# Tuning a minibinder against Encephalitozoon Sm protein G

The starting design is an 88-residue minibinder that lays a strand alongside a strand of its target, Sm protein G from Encephalitozoon, and rests a helix on the neighboring surface. All structures and outcomes here come from computation, not from an assay.

Target: MGKSAVPNLTGLLHKKVAVRIDGGHTLKGLLMGYDAFMNIVLSGTMETNEAQSTAVIRGEFVEDIVPVDEAS

Starting binder: SEYEEASRTLEELINIIERIVNSKNDAGKPYADPILKAARNIIGIAAKLLGIKKIIMIEERPGSDYKDVLRLYPLFLKVLKEKIEEAQ

Here is the predicted structure of the unmutated complex.
């Protein structure tokens, strides 16, 4: 319980998120999966503007994960 | 069908990788590179079946432990397996 503010990823599953990674880059996409090590899978990543792209990110590189509210 | 074959191969690799990464020893270390190669191959096949045009893997830096790199793969393989099964 006194750990850093890692968001509840279960509530973010299949929703749009922005993932800030080591090196200052941000990737946006639908959260398709995660594990206990904060490894994540994003679908339709907005960084490349390709609907059929998928990003797999090792949890060690993940600095922050936040929901992204969009009207669409 | 190629969907059933991909799903079976994905499951096999998930099981093999999970056994290695959850082990308390390094008996699996000599197999890490061959297993990663097999995983990347089935990922390519599954991506083609699913219409995934680009895959971005943010997986390693110099000095990464082999288990930490391997540990990334069961998650992705499971996501691909679920998508393959939904597409049938």
């Amino acid at each position: 319980m006194g750990k850093s503010a890692v968001p509840n990823l279960t509530g973010l599953l299949h929703k749009k998120v922005a993932v800030r990674i080591d090196g200052g880059h941000t990737l946006k996409g639908l959260l398709m999966g995660y594990d206990a090590f904060m490894n994540i899978v994003l679908s339709g990543t907005m960084e490349t503007n390709e609907a059929q792209s998928t990003a797999v990110i090792r949890g060690e590189f993940v600095e922050d994960i936040v929901p992204v509210d969009e009207a669409s | 069908s190629e969907y059933e074959e991909a799903s079976r191969t994905l499951e096999e690799l998930i099981n093999i990788i999970e056994r290695i990464v959850n082990s308390k020893n390094d008996a699996g270390k000599p197999y890490a590179d061959p297993i990663l190669k097999a995983a990347r191959n089935i990922i390519g096949i599954a991506a083609k079946l699913l219409g995934i045009k680009k895959i971005i893997m943010i997986e390693e830096r110099p000095g990464s432990d082999y288990k930490d790199v391997l540990r990334l793969y069961p998650l992705f393989l499971k996501v691909l397996k679920e998508k393959i099964e939904e597409a049938q």

Binder K54, I56 and I58 pair through backbone hydrogen bonds with target T54, V56 and R58. On the binder's third helix, L72, L75, F76 and V79 cover a patch around target V41 and V56. Each design is compared with the best so far, the working design.

## I55Q and R61V

Binder I55 grazes target T54, while R61 forms salt bridges with target D22 and E60 and leans on F61. Would I55Q with R61V be a step backward? Yes, predicted binding worsens sharply, and no reliable pose emerges. Valine cannot form salt bridges, which may matter, though the strand edit could also contribute.

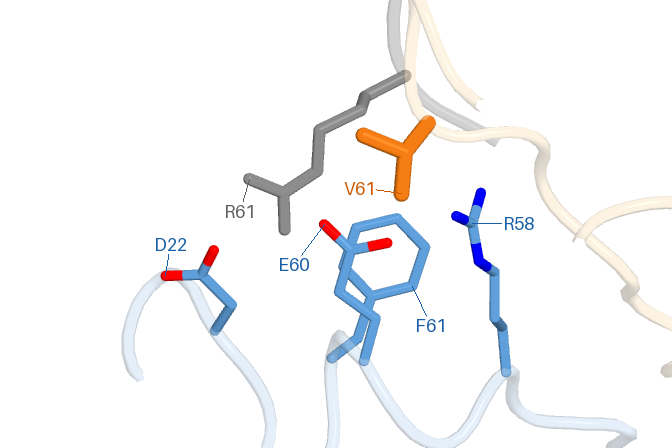
R61V overlaid on the earlier pose near target D22, R58, E60 and F61, with the old side chain gray, the new orange and target residues blue. The close-ups each come from a single predicted structure, whose polar contacts are dashed; the text follows the consensus of the predictions, so the two can differ.

## K54Y and I56L

Binder K54 and I56 pair with the target strand and touch its S53 and A55. Suppose someone swaps in K54Y and I56L. Would that be an upgrade? No, a large predicted downgrade, with no dependable placement. Backbone bonds need no particular side chain, so the cause is unclear.

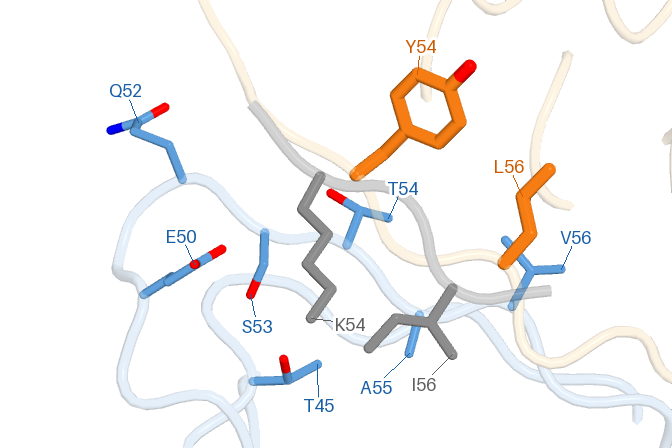
I56L and K54Y overlaid on the earlier pose, beside target Q52 through V56.

## E59R, E60M, D68S and L75R

Binder E59 and D68 bond to target R58, binder E60 brushes it, and L75 nestles among target G33, Y34, N39, I40 and V41. Is the E59R, E60M, D68S, L75R design predicted to bind more strongly? No, far more weakly, without a trustworthy pose. Removing acids near an arginine and putting charge into a largely nonpolar patch are both plausible causes.

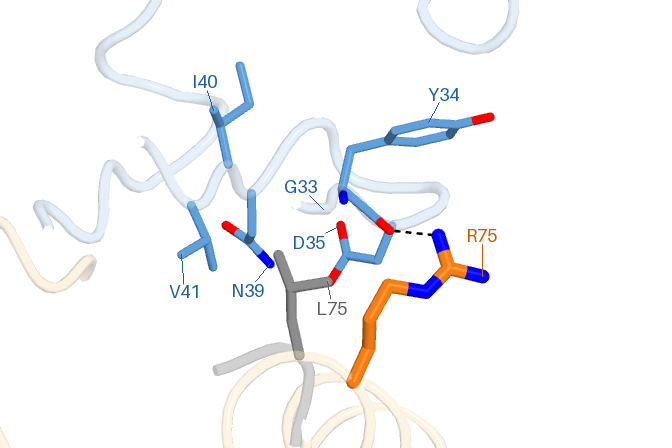
L75R beside target G33, Y34 and V41.

## E59A, R61K and V79S

Binder E59 bonds to target R58, R61 pairs with target acids, and V79 covers target M32 and V41. With E59A, R61K and V79S, is binding tighter or looser? Much looser in the prediction, and the pose is uncertain. Lysine keeps the charge, so arginine's shape or valine's nonpolar surface may be what is missing.

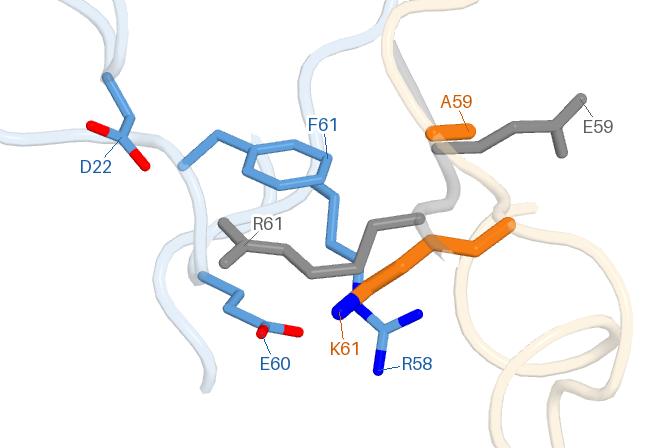
R61K and E59A near target D22, R58, E60 and F61.

## A6V and L13T

Binder A6 and L13, in the first helix, have no lasting target contact. Would A6V with L13T be a step backward? No, a predicted step forward, and this becomes the working design. Neither new residue engages the target, so contacts do not explain the gain.

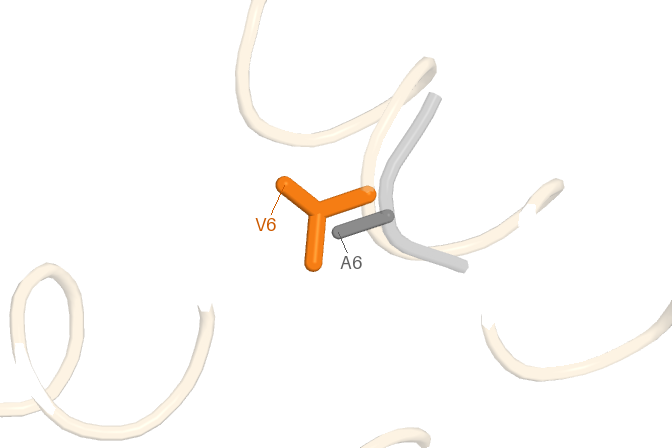
A6V, with no target residue close enough to draw.

## K54Q, R61E and F76L

Binder K54 lies against target S53, R61 faces target acids, and F76 covers target V41, T54 and V56. Would K54Q, R61E and F76L be an upgrade? No, a steep predicted downgrade, with no convincing pose. Charge repulsion at binder position 61 is one possible reason.

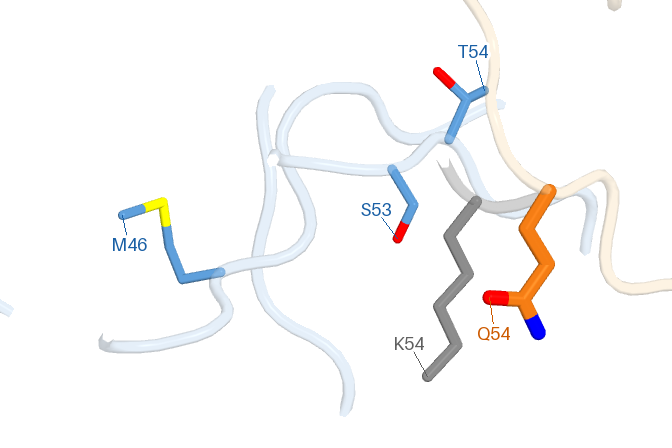
K54Q beside target M46, S53 and T54.

## I56K, E60K and K83Q

Binder I56 pairs with the target strand and touches A55, binder E60 skims target R58 and F61, and K83 skims target M32. Is the I56K, E60K, K83Q design predicted to bind more strongly? Yes, and all three edits carry forward. Their contacts are essentially unchanged, leaving the gain unexplained, but strand pairing evidently survives a lysine at 56.

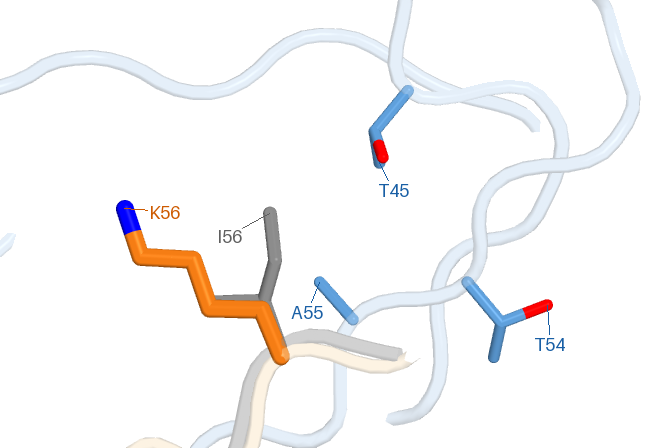
I56K beside target T45, T54 and A55.

## N15S, K56L, K60G and S64D

Binder N15 is off the interface, K56 pairs with the target strand, K60 brushes target R58 and F61, and S64 hydrogen-bonds to R58. Do N15S, K56L, K60G and S64D tighten or loosen binding? They loosen it, the prediction says. L56 keeps the pairing, but D64 loses hold of target R58 and binder R61 stops leaning on target E60. A disturbed loop may be responsible.

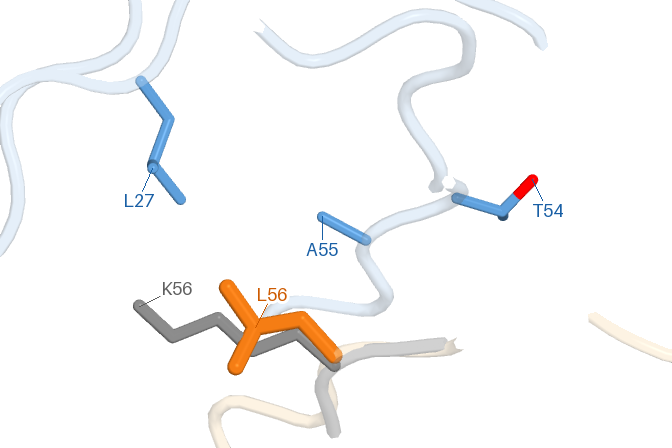
K56L beside target L27, T54 and A55.

## L50F, G51Y and M57I

Binder L50 and G51 graze target Q52, and M57 rests on target V56. Would L50F, G51Y and M57I be a step backward? Yes, a long one in the prediction, with no reliable pose. Two added rings might crowd the turn into the binder's strand.

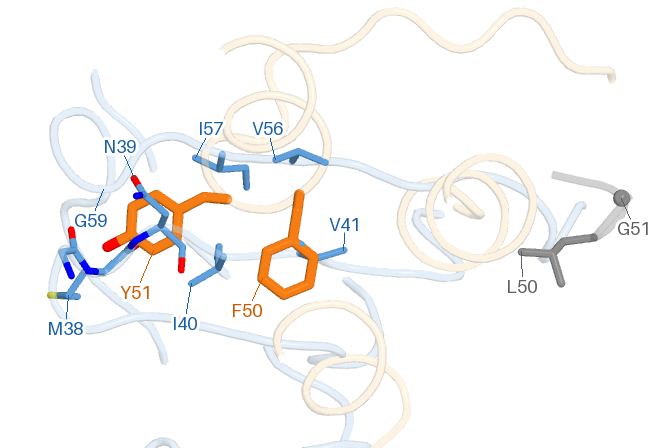
G51Y and L50F overlaid on the earlier pose, with target F37 through V41, V56 and I57.

## K54E, L72G and L75I

Binder K54 bonds to target T54, L72 contacts target N39, V56 and R58, and L75 sits by target Y34 and V41. Suppose we try K54E, L72G and L75I. Is that an upgrade? No, a predicted downgrade. E54 keeps its bond, but G72 hardly reaches its neighbors, I75 loses target N39 and I40, and the bonds to target R58 rearrange. Thinner helix packing probably contributes.

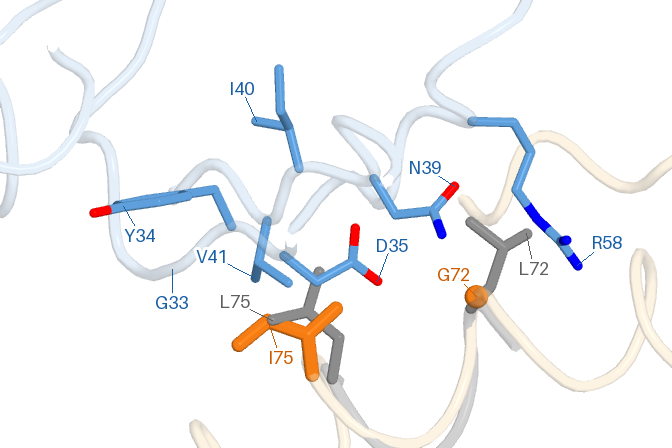
L75I and L72G near target Y34, N39, V41 and R58.

## D33E and F76L

Binder D33 is off the interface, while F76 spans target V41, T54 and V56. Is the D33E, F76L design predicted to bind more strongly? No, it appears comparable, so the working design stays. L76 retains only target V56, and binder L72 loses that contact. The ring seems dispensable here, suggesting that F76L alone did not cause the earlier drop with K54Q and R61E.

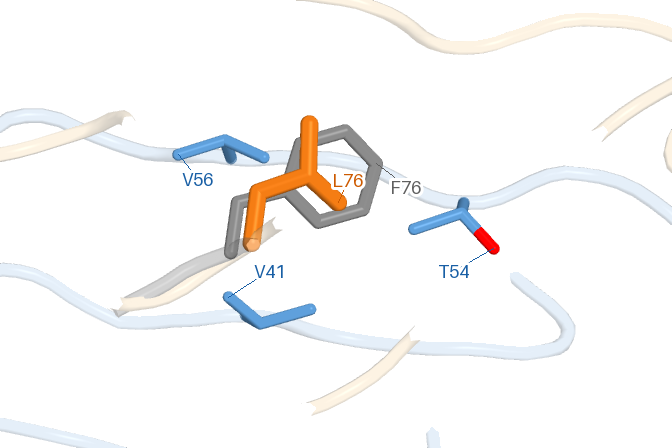
F76L beside target V41, T54 and V56.

## M57L, R71F, L72V and F76M

Binder M57, L72 and F76 all touch target V56, and R71 lies on target F37. With M57L, R71F, L72V and F76M, is binding tighter or looser? Far looser, as modelled. F71 adds target N39, but V72 keeps only N39 and M76 only V56. Since leucine at 76 also sheds contacts, the shorter residue at 72 or the combination may matter more.

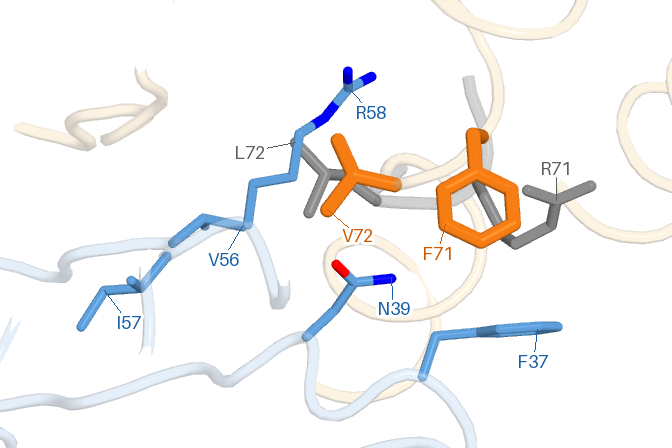
L72V and R71F near target F37, N39, V56 and R58.

## K54L, K60Y and L75M

Binder K54 bonds to target T54, K60 skims target F61, and L75 fills the patch by target Y34. Would K54L, K60Y and L75M be a step backward? Yes, predicted binding falls steeply and the placement becomes uncertain. Position 75 may need leucine's shape as well as its hydrophobicity, though the other edits cloud this.

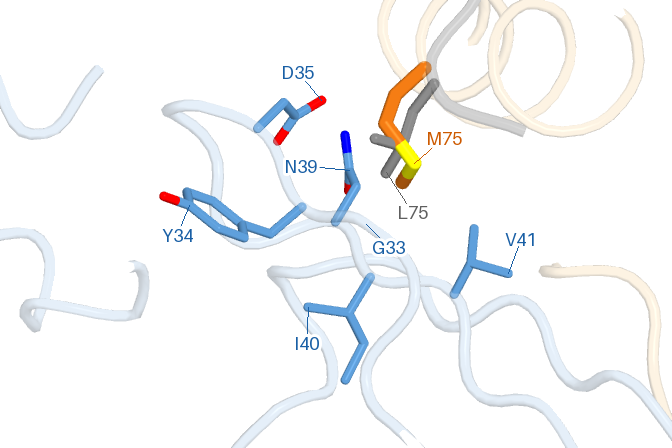
L75M beside target G33, Y34, N39 and V41.

## L50A and K54P

Binder L50 brushes target Q52, and K54 pairs with target T54. Would swapping in L50A and K54P be an upgrade? No, a major predicted downgrade, without a dependable pose. Proline lacks the backbone NH used in strand pairing, though other replacements at 54 also accompany losses, and L50A could weaken the fold.

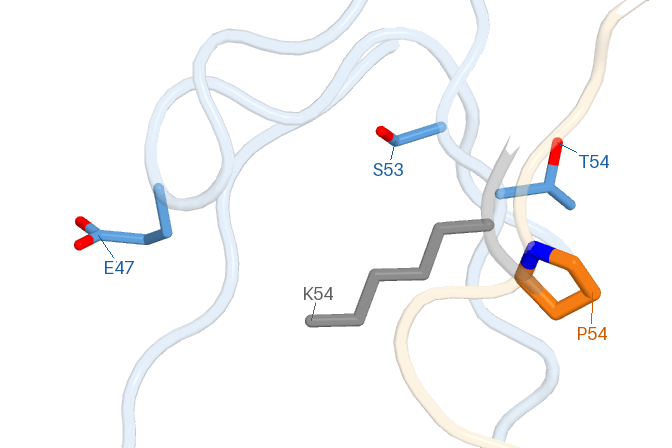
K54P beside target E47, S53 and T54.

## S23M, K24P, K29E and P74A

Binder S23, K24, K29 and P74 make no persistent target contact. Is the S23M, K24P, K29E, P74A design predicted to bind more strongly? Yes, and it becomes the working design. The new residues stay off the target, but binder K54 gains a backbone bond with target Q52. Removing a proline may steady the contact helix, although no edit is tested alone.

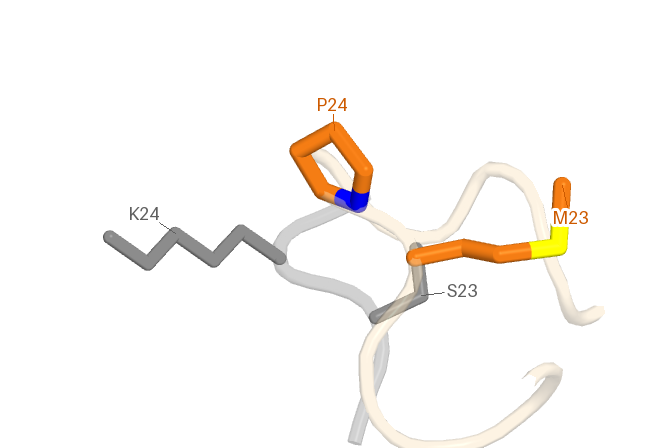
S23M and K24P, with no target residue near enough to show.

## E59N, D68W, V69Y and R71M

Binder E59 hydrogen-bonds to target R58, D68 forms a salt bridge with it, V69 grazes it, and R71 rests on target F37. Do E59N, D68W, V69Y and R71M tighten or loosen binding? The prediction is looser. W68 spreads over target F37, N39 and R58, but both bonds disappear, Y69 loses contact and M71 only skims F37. Added bulk apparently cannot replace the charge pairing.

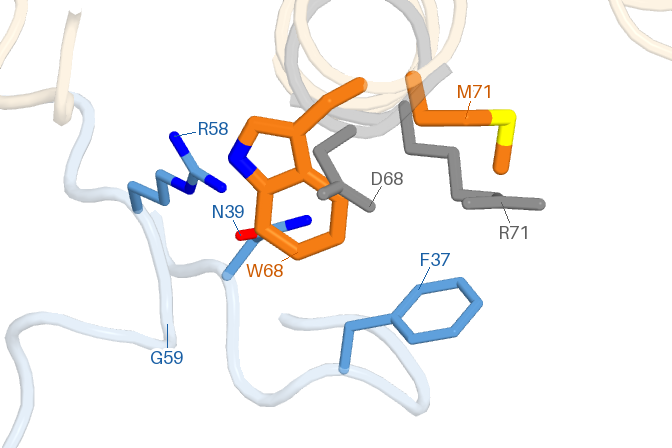
D68W and R71M near target F37, N39 and R58.

## K56I, E59D, K60E and A74V

Binder K56 pairs with the target strand, E59 bonds to target R58, K60 brushes target F61, and A74 is off the interface. Would K56I, E59D, K60E and A74V be a step backward? No, predicted binding stands still, and the edits are not kept. I56 touches target A55, D59 loses its bond, and binder E60 meets target F61 while nearing the like-charged target E60. These effects may be small or may cancel.

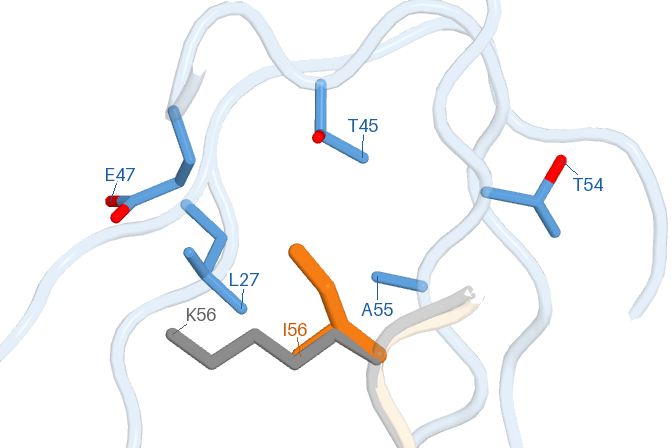
K56I beside target E47, T54 and A55.

## K60L, D68N and F76V

Binder K60 skims target F61, D68 pairs with target R58, and F76 covers target V41, T54 and V56. Would K60L, D68N and F76V be an upgrade? No, a large predicted downgrade. L60 settles on target F61 and binder K56 gains a salt bridge with target E47, but V76 keeps only V56, N68 loses its salt bridge, and backbone bonds to target Q52 and R58 vanish. Losing the acid at 68 plausibly contributes.

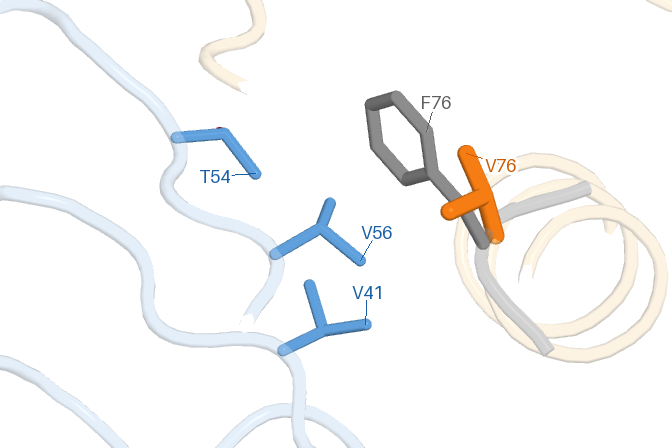
F76V beside target V41, T54 and V56.

## I58F, R71I, L72E and F76Q

Binder I58 pairs with the target strand and touches I57 and F61, R71 lies on target F37, and L72 and F76 cover target V56. Is the I58F, R71I, L72E, F76Q design predicted to bind more strongly? No, much more weakly, with no credible pose. Polar groups over a valine, or crowding at binder position 58, could explain it.

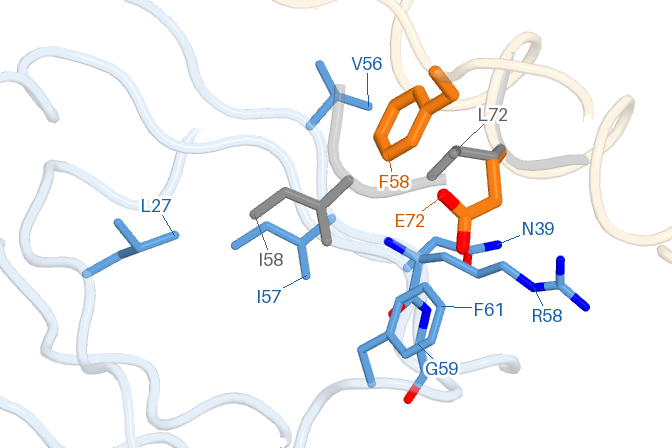
I58F and L72E overlaid on the earlier pose, near target N39, V56, I57 and F61.

## What this target wants

The best design carries A6V, L13T, S23M, K24P, K29E, I56K, E60K, P74A and K83Q, and is predicted to bind far better than the start.

Final binder: SEYEEVSRTLEETINIIERIVNMPNDAGEPYADPILKAARNIIGIAAKLLGIKKIKMIEKRPGSDYKDVLRLYALFLKVLKEQIEEAQ

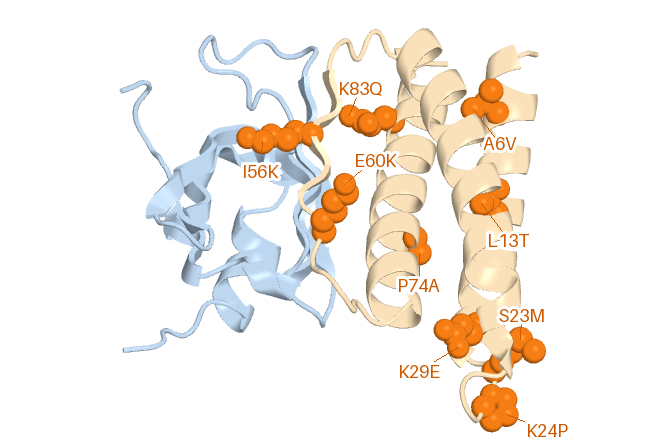
The final complex, with the target pale blue, the binder pale orange and changed side chains as orange spheres.

The predictions favor a binder strand that pairs with target Q52, T54, V56 and R58. Binder position 56 accepts lysine or isoleucine, while every design replacing K54 fares worse. They also favor nonpolar side chains at binder 58, 72, 75, 76 and 79, covering target I57, V56, V41, Y34 and M32. Leucine is preferred at 72 and 75, and either phenylalanine or leucine serves at 76.

Beside that patch, the favored arrangement has binder D68 and S64 holding target R58, R61 pairing with target E60, and R71 lying on target F37. Since edits come in groups, these assignments remain inferences. The predictions argue against proline in the pairing strand, charges or much smaller residues in the nonpolar patch, and giving up those salt bridges. The gains all come from edits that leave the main contacts intact, mostly away from the interface.